Nanobody edits against DNA polymerase III subunit chi

Target, DNA polymerase III subunit chi: MTHATFYMIDETHLAADNDYLLHFACHQAAMSYRQGQKVYILAESKAQAEHIDEYLWQQEPDNFVPHNLIGEGPRGGSPVEIGWPELRHSGRRGILINLSQHAPNFAVTFSQVIDFVPCDEKLKQLARERYKLYRQAGIQLQTATAPDTP

Starting nanobody, numbered sequentially like the target: QVQLVESGGGLVQAGDSLTLSCAASGRSLSDYDMGWFRQHPGKEREFVASIKAISGRTYYADSVKGRFTISRDDVKNMVYLQMNSLKPEDTAVYYCAAFPVGGDDTEEISKVYWGQGTQVTVSS

All structures and binding changes here are computed predictions, not experimental observations.

Candidate 1 makes Lys52Tyr and Arg57Glu in the binder's CDR2, and computed binding falls far below the starting baseline. Lys52 forms a salt bridge with target Asp53, rests on target Trp57 and hydrogen-bonds to the target's His67 backbone. Binder Arg57 pairs with target Glu50 and Glu72 and touches Leu69. The candidate has no reliable pose, though a glutamate among these acids would plausibly be repelled.

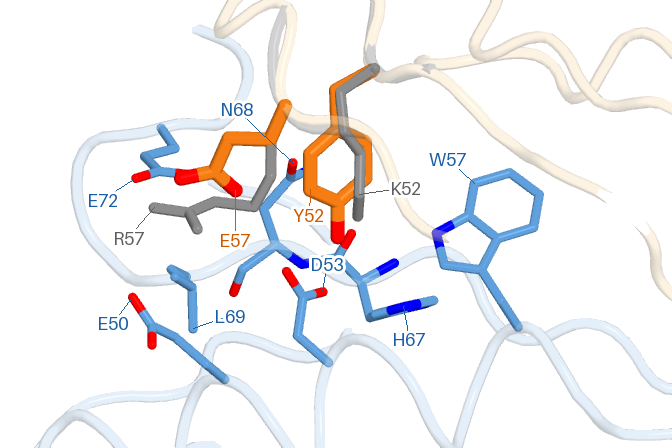
Lys52Tyr and Arg57Glu overlaid on the baseline pose near target Glu50, Asp53, Trp57 and Glu72, with old side chains gray, new ones orange and target residues blue. Here and below, any dashes link polar atoms that lie close in one sampled model; the discussion ignores those that don't recur across predictions.

Candidate 2, Met34Arg in CDR1 with Tyr59Gln in CDR2, comes out about level in the prediction. Met34 only grazes the target, and arginine finds no lasting partner. Tyr59 hydrogen-bonds to target Asp53 and lies against Asp53, Glu54 and Trp57. Glutamine keeps that bond and the Glu54 contact and adds a bond to Trp57, perhaps offsetting lost packing. The baseline stays.

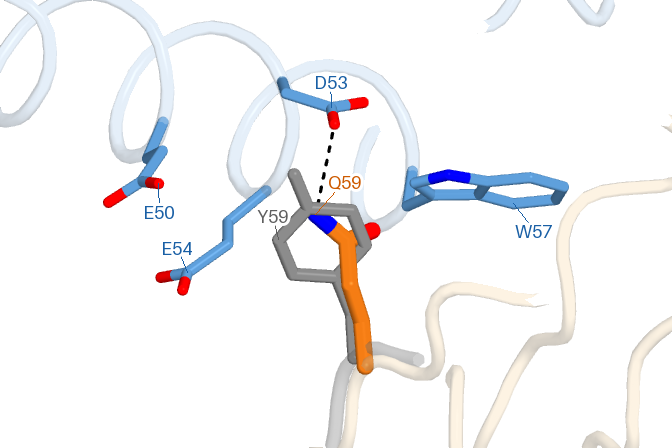
Tyr59Gln beside target Asp53, Glu54 and Trp57.

Candidate 3 pairs Arg57Phe with Gly103Asp in CDR3, and computed binding drops sharply. Phenylalanine cannot replace arginine's salt bridges to target Glu50 and Glu72, while aspartate adds charge where glycine skims target Pro74, Gly77 and Pro79. Either could hurt, and the pose is too uncertain to say which.

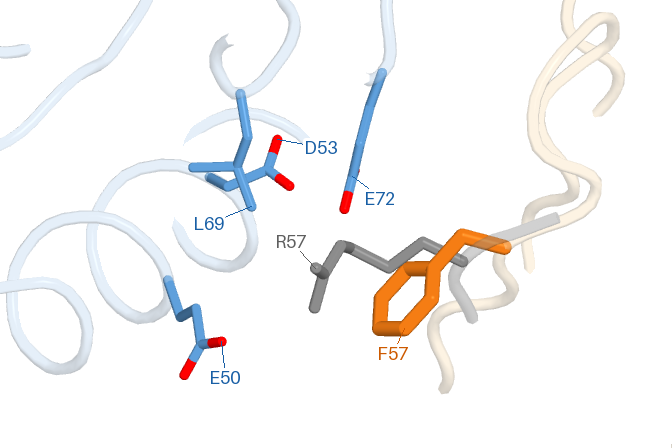
Arg57Phe with target Glu50, Leu69 and Glu72.

Candidate 4 carries Tyr59Ile and, in CDR3, Ser110Glu, leaving computed binding about unchanged. Isoleucine gives up the hydrogen bond to target Asp53 but still covers Glu54 and Trp57, while binder Arg57 switches from target Glu50 to Asp53. The tyrosine's bond thus appears replaceable. Ser110 only brushes target Tyr33, and glutamate holds no stable contact. Neither edit is kept.

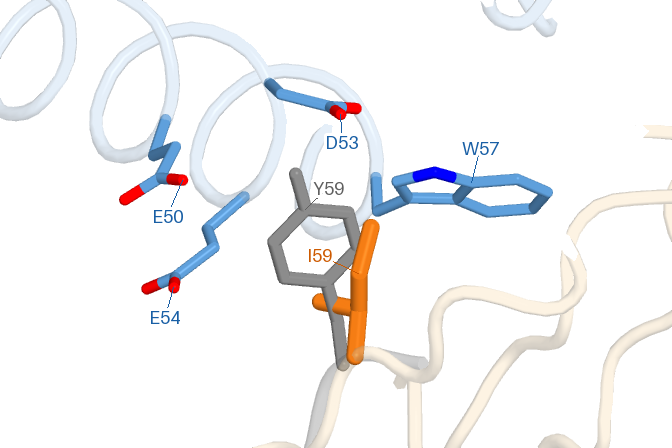
Tyr59Ile near target Asp53, Glu54 and Trp57.

Candidate 5, Lys52Leu with Ile109Ser in CDR3, comes out behind in the prediction. Leucine still touches target Trp57 but cannot pair with Asp53 or bond to the His67 backbone. Serine loses isoleucine's contact with target Pro79, and the salt bridge from binder Lys65 to target Glu54 also goes. Polar and nonpolar losses may each contribute.

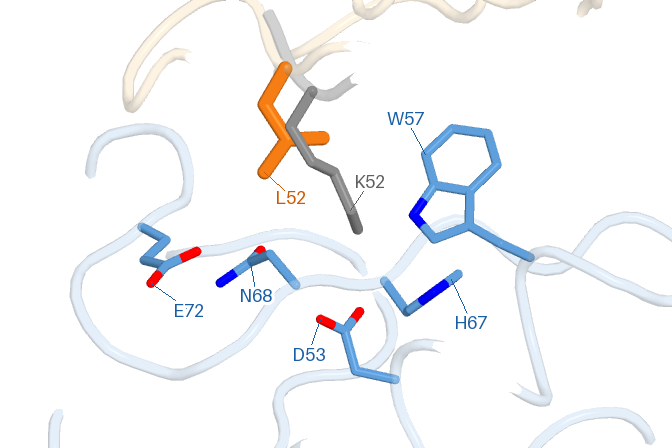
Lys52Leu among target Asp53, Trp57 and His67.

Candidate 6 combines Asp33Ile in CDR1 with Arg57Lys and lands far behind in the prediction. In the baseline, binder Asp33 sits against target Trp57; the candidate cannot be placed with confidence. Lysine preserves the positive charge but lacks arginine's broad guanidinium group, which may be needed to span target Glu50 and Glu72. Asp33Ile could equally be responsible.

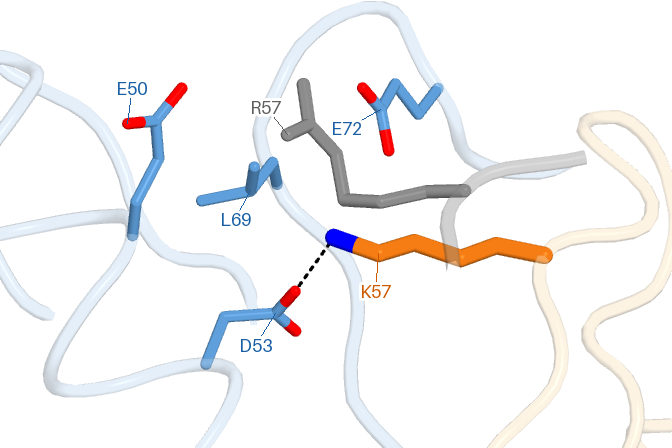
Arg57Lys with target Glu50, Asp53 and Glu72.

Candidate 7 makes Ser50Gln and Tyr59Leu in CDR2, and computed binding goes down steeply. The small Ser50 touches and hydrogen-bonds to target Trp57, whereas glutamine only touches it. Leu59 retains just target Glu54. Binder Lys52 also loses the target's His67 backbone and binder Ile54 loses target Pro74, suggesting that the loop seats less well.

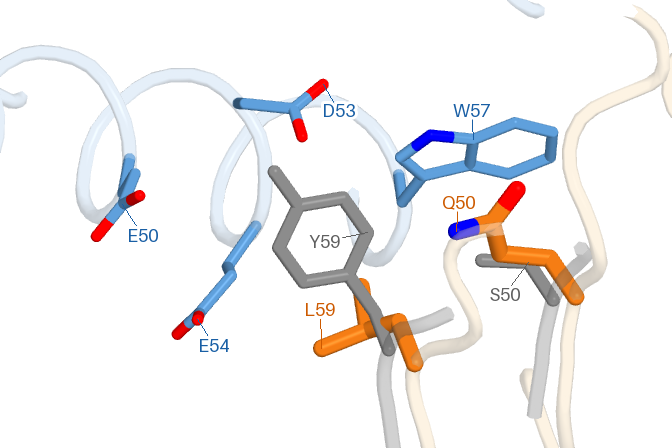
Ser50Gln and Tyr59Leu around target Asp53, Glu54 and Trp57.

With Tyr59His and the CDR3 edit Phe99Leu, candidate 8 falls behind in the prediction. Histidine keeps tyrosine's partners, and leucine, like phenylalanine, meets target Trp57 and Phe64. The contacts do not explain the decline, though smaller side chains may fill the space less fully.

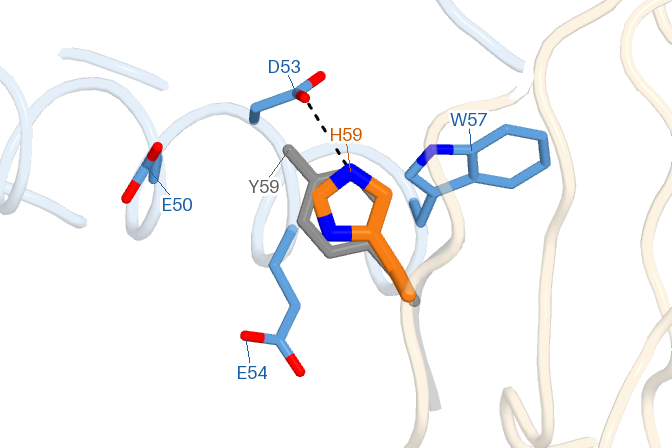
Tyr59His beside target Asp53, Glu54 and Trp57.

Candidate 9 joins Ser55Trp in CDR2 to Phe99Glu, and computed binding goes far down. No dependable pose emerges. Glutamate would put a charge where phenylalanine meets the rings of target Trp57 and Phe64, probably at a high cost in shed water. Tryptophan may also crowd the spot where serine touches target Glu72.

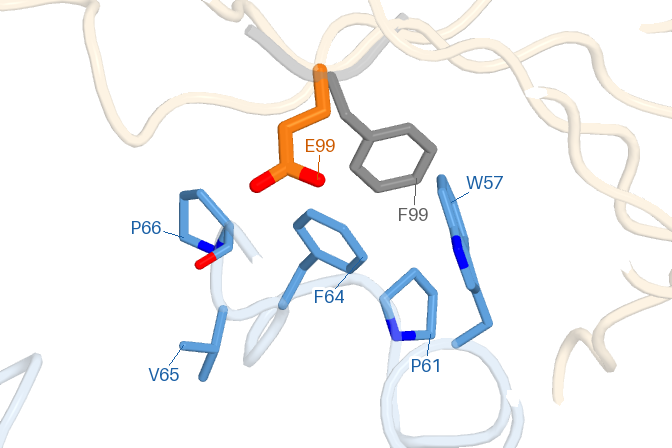
Phe99Glu overlaid on the baseline pose near target Trp57, Pro61 and Phe64.

Candidate 10, Ser55Pro with Phe99Tyr, trails the baseline in the prediction. Proline still touches target Glu72, and tyrosine still meets target Trp57 and Phe64. However, binder Ile54 leaves target Gly73 and Pro74, and binder Lys52 leaves target Trp57. Proline's rigid backbone may distort CDR2, although the added hydroxyl at 99 could matter too.

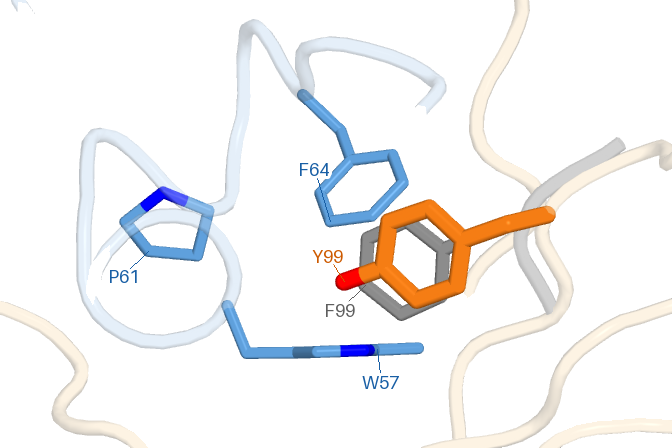
Phe99Tyr with target Trp57, Pro61 and Phe64.

In candidate 11, Ser50Leu and Lys52Leu send computed binding far down. Both original residues make polar contacts on or beside target Trp57 that leucine side chains cannot supply, and position 50 may lack room for more bulk. Without a trustworthy pose, this remains inference.

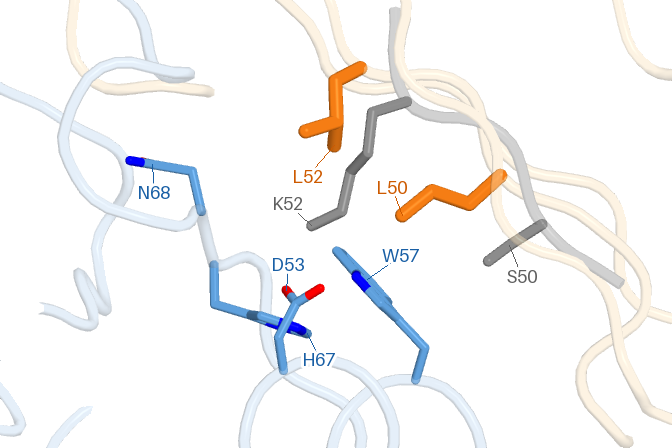
Ser50Leu and Lys52Leu near target Asp53, Trp57 and His67.

Candidate 12, Lys52Tyr with Ser55His, comes out ahead in the prediction. Tyrosine gives up the salt bridge but hydrogen-bonds to target Asp53, Trp57 and His67, keeps the His67 backbone bond, and lies against Asp53, Trp57 and Asn68. A ring with a polar tip seems to suit this partly aromatic, partly polar patch. His55 stays on target Glu72 and adds a bond to the Gly71 backbone, while binder Arg45 gains a salt bridge to target Asp62. Both edits enter the baseline. Since candidate 1 also has Tyr52, its decline probably reflects Arg57Glu.

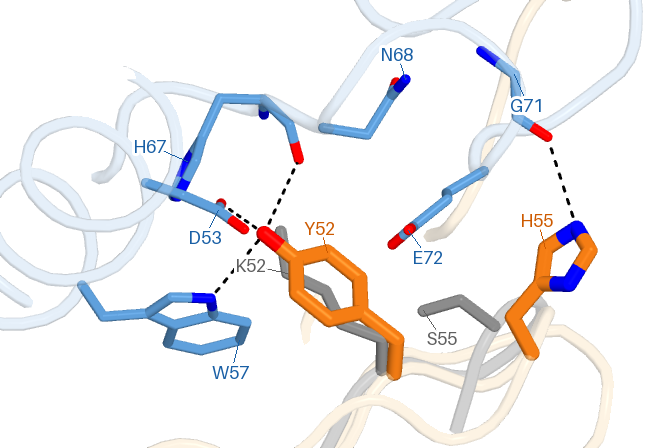
Lys52Tyr and Ser55His with target Asp53, Trp57, His67, Asn68, Gly71 and Glu72.

Candidate 13 applies His55Ser and Ile109Leu to this baseline, and computed binding goes up. The restored serine drops the bond to target Gly71 but still touches Glu72. Ile109 contacts target Pro66 and Pro79; leucine keeps only Pro79, while binder Thr106 settles against target Tyr33. A better seating of CDR3 is possible, but neither edit is tested alone. Both are carried forward.

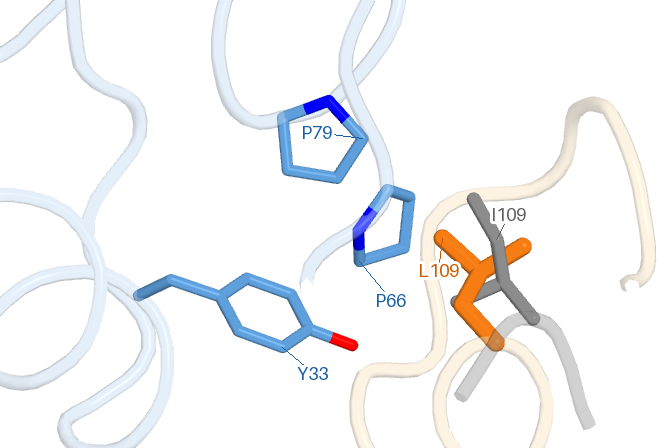
Ile109Leu near target Tyr33, Pro66 and Pro79.

Candidate 14, Tyr52Lys with Ser55Ala, comes out far behind that baseline in the prediction. Lysine recovers the salt bridge to target Asp53 but lacks tyrosine's wider hydrogen bonding and its Asn68 contact. Binder Thr106 and Leu109 also slip off target Tyr33 and Pro79. Alanine preserves the contact with target Glu72, so losing tyrosine is the likelier cause.

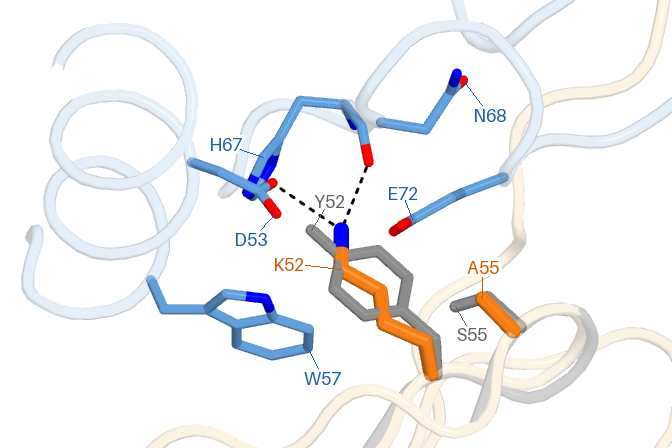
Tyr52Lys and Ser55Ala among target Asp53, Trp57, Asn68 and Glu72.

Candidate 15 repeats Tyr59His and Phe99Leu on the current baseline, and computed binding falls a long way. Both positions again keep their partners, but binder Tyr52 loses target Asn68 and the His67 backbone, and binder Thr106 no longer rests on target Tyr33. The original rings may help hold other residues in place.

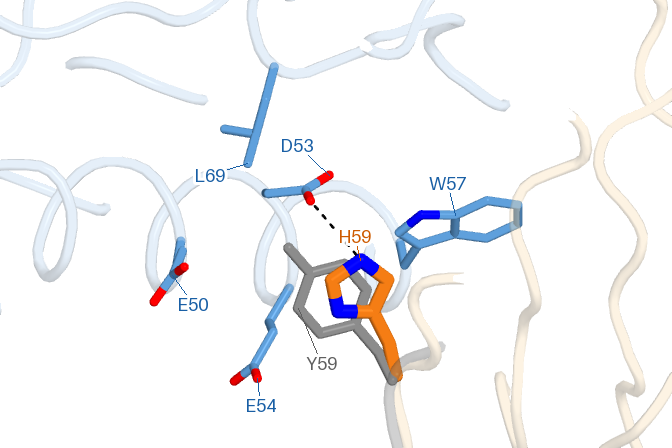
Tyr59His with target Asp53, Glu54, Trp57 and Leu69.

Candidate 16 makes Ser50Trp and Tyr59Asp and sits far behind in the prediction. Its pose is unreliable. Tryptophan probably overfills serine's space against target Trp57, and aspartate would bring negative charge up to target Asp53 and Glu54, where tyrosine lies in the baseline.

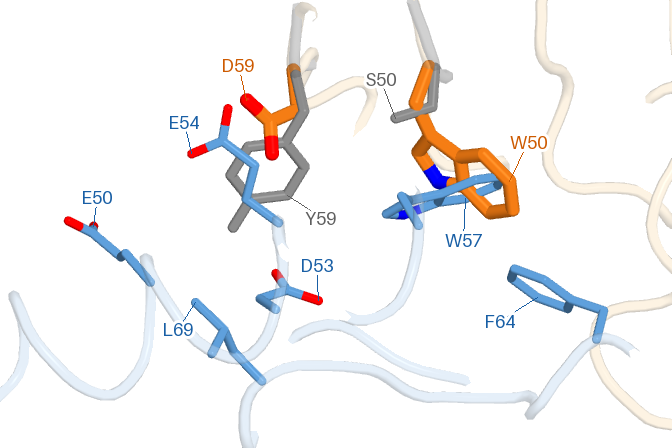
Ser50Trp and Tyr59Asp overlaid on the baseline pose near target Asp53, Glu54 and Trp57.

The best design is candidate 13, which differs from the start by Lys52Tyr and Ile109Leu. It comes out far ahead of the start in the prediction, with a confidently modelled interface.

Final nanobody: QVQLVESGGGLVQAGDSLTLSCAASGRSLSDYDMGWFRQHPGKEREFVASIYAISGRTYYADSVKGRFTISRDDVKNMVYLQMNSLKPEDTAVYYCAAFPVGGDDTEELSKVYWGQGTQVTVSS

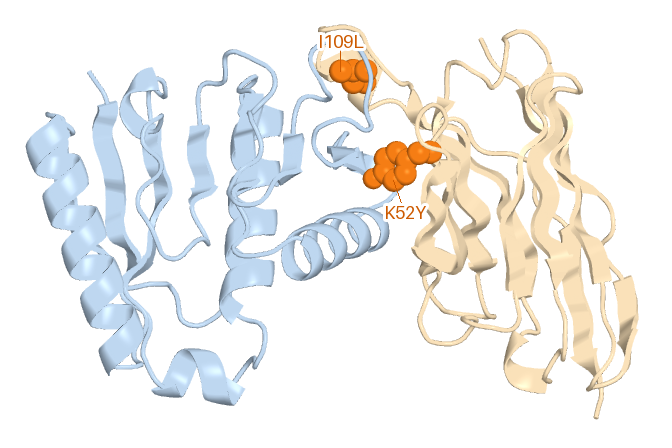
The final complex, with the target pale blue, the binder pale orange, and Lys52Tyr and Ile109Leu as orange spheres.

The predictions favor a binder that surrounds target Trp57, here using Asp33, Phe47, Ser50, Tyr52, Tyr59 and Phe99. Because the edits come in pairs, preferences at single positions are inferred: a small serine at 50, a hydrogen-bonding aromatic at 52, phenylalanine at 99, and arginine at 57 facing target Glu50 and Glu72. Tyrosine suits binder position 59, though glutamine and isoleucine appear tolerated in the starting design. Serine suffices at 55, alongside a nonpolar leucine at 109 against target Pro79. The predictions disfavor designs that enlarge binder position 50, put leucine at 52, replace Arg57 or Phe99, or bring acidic side chains to the target's acidic helix or its aromatic patch.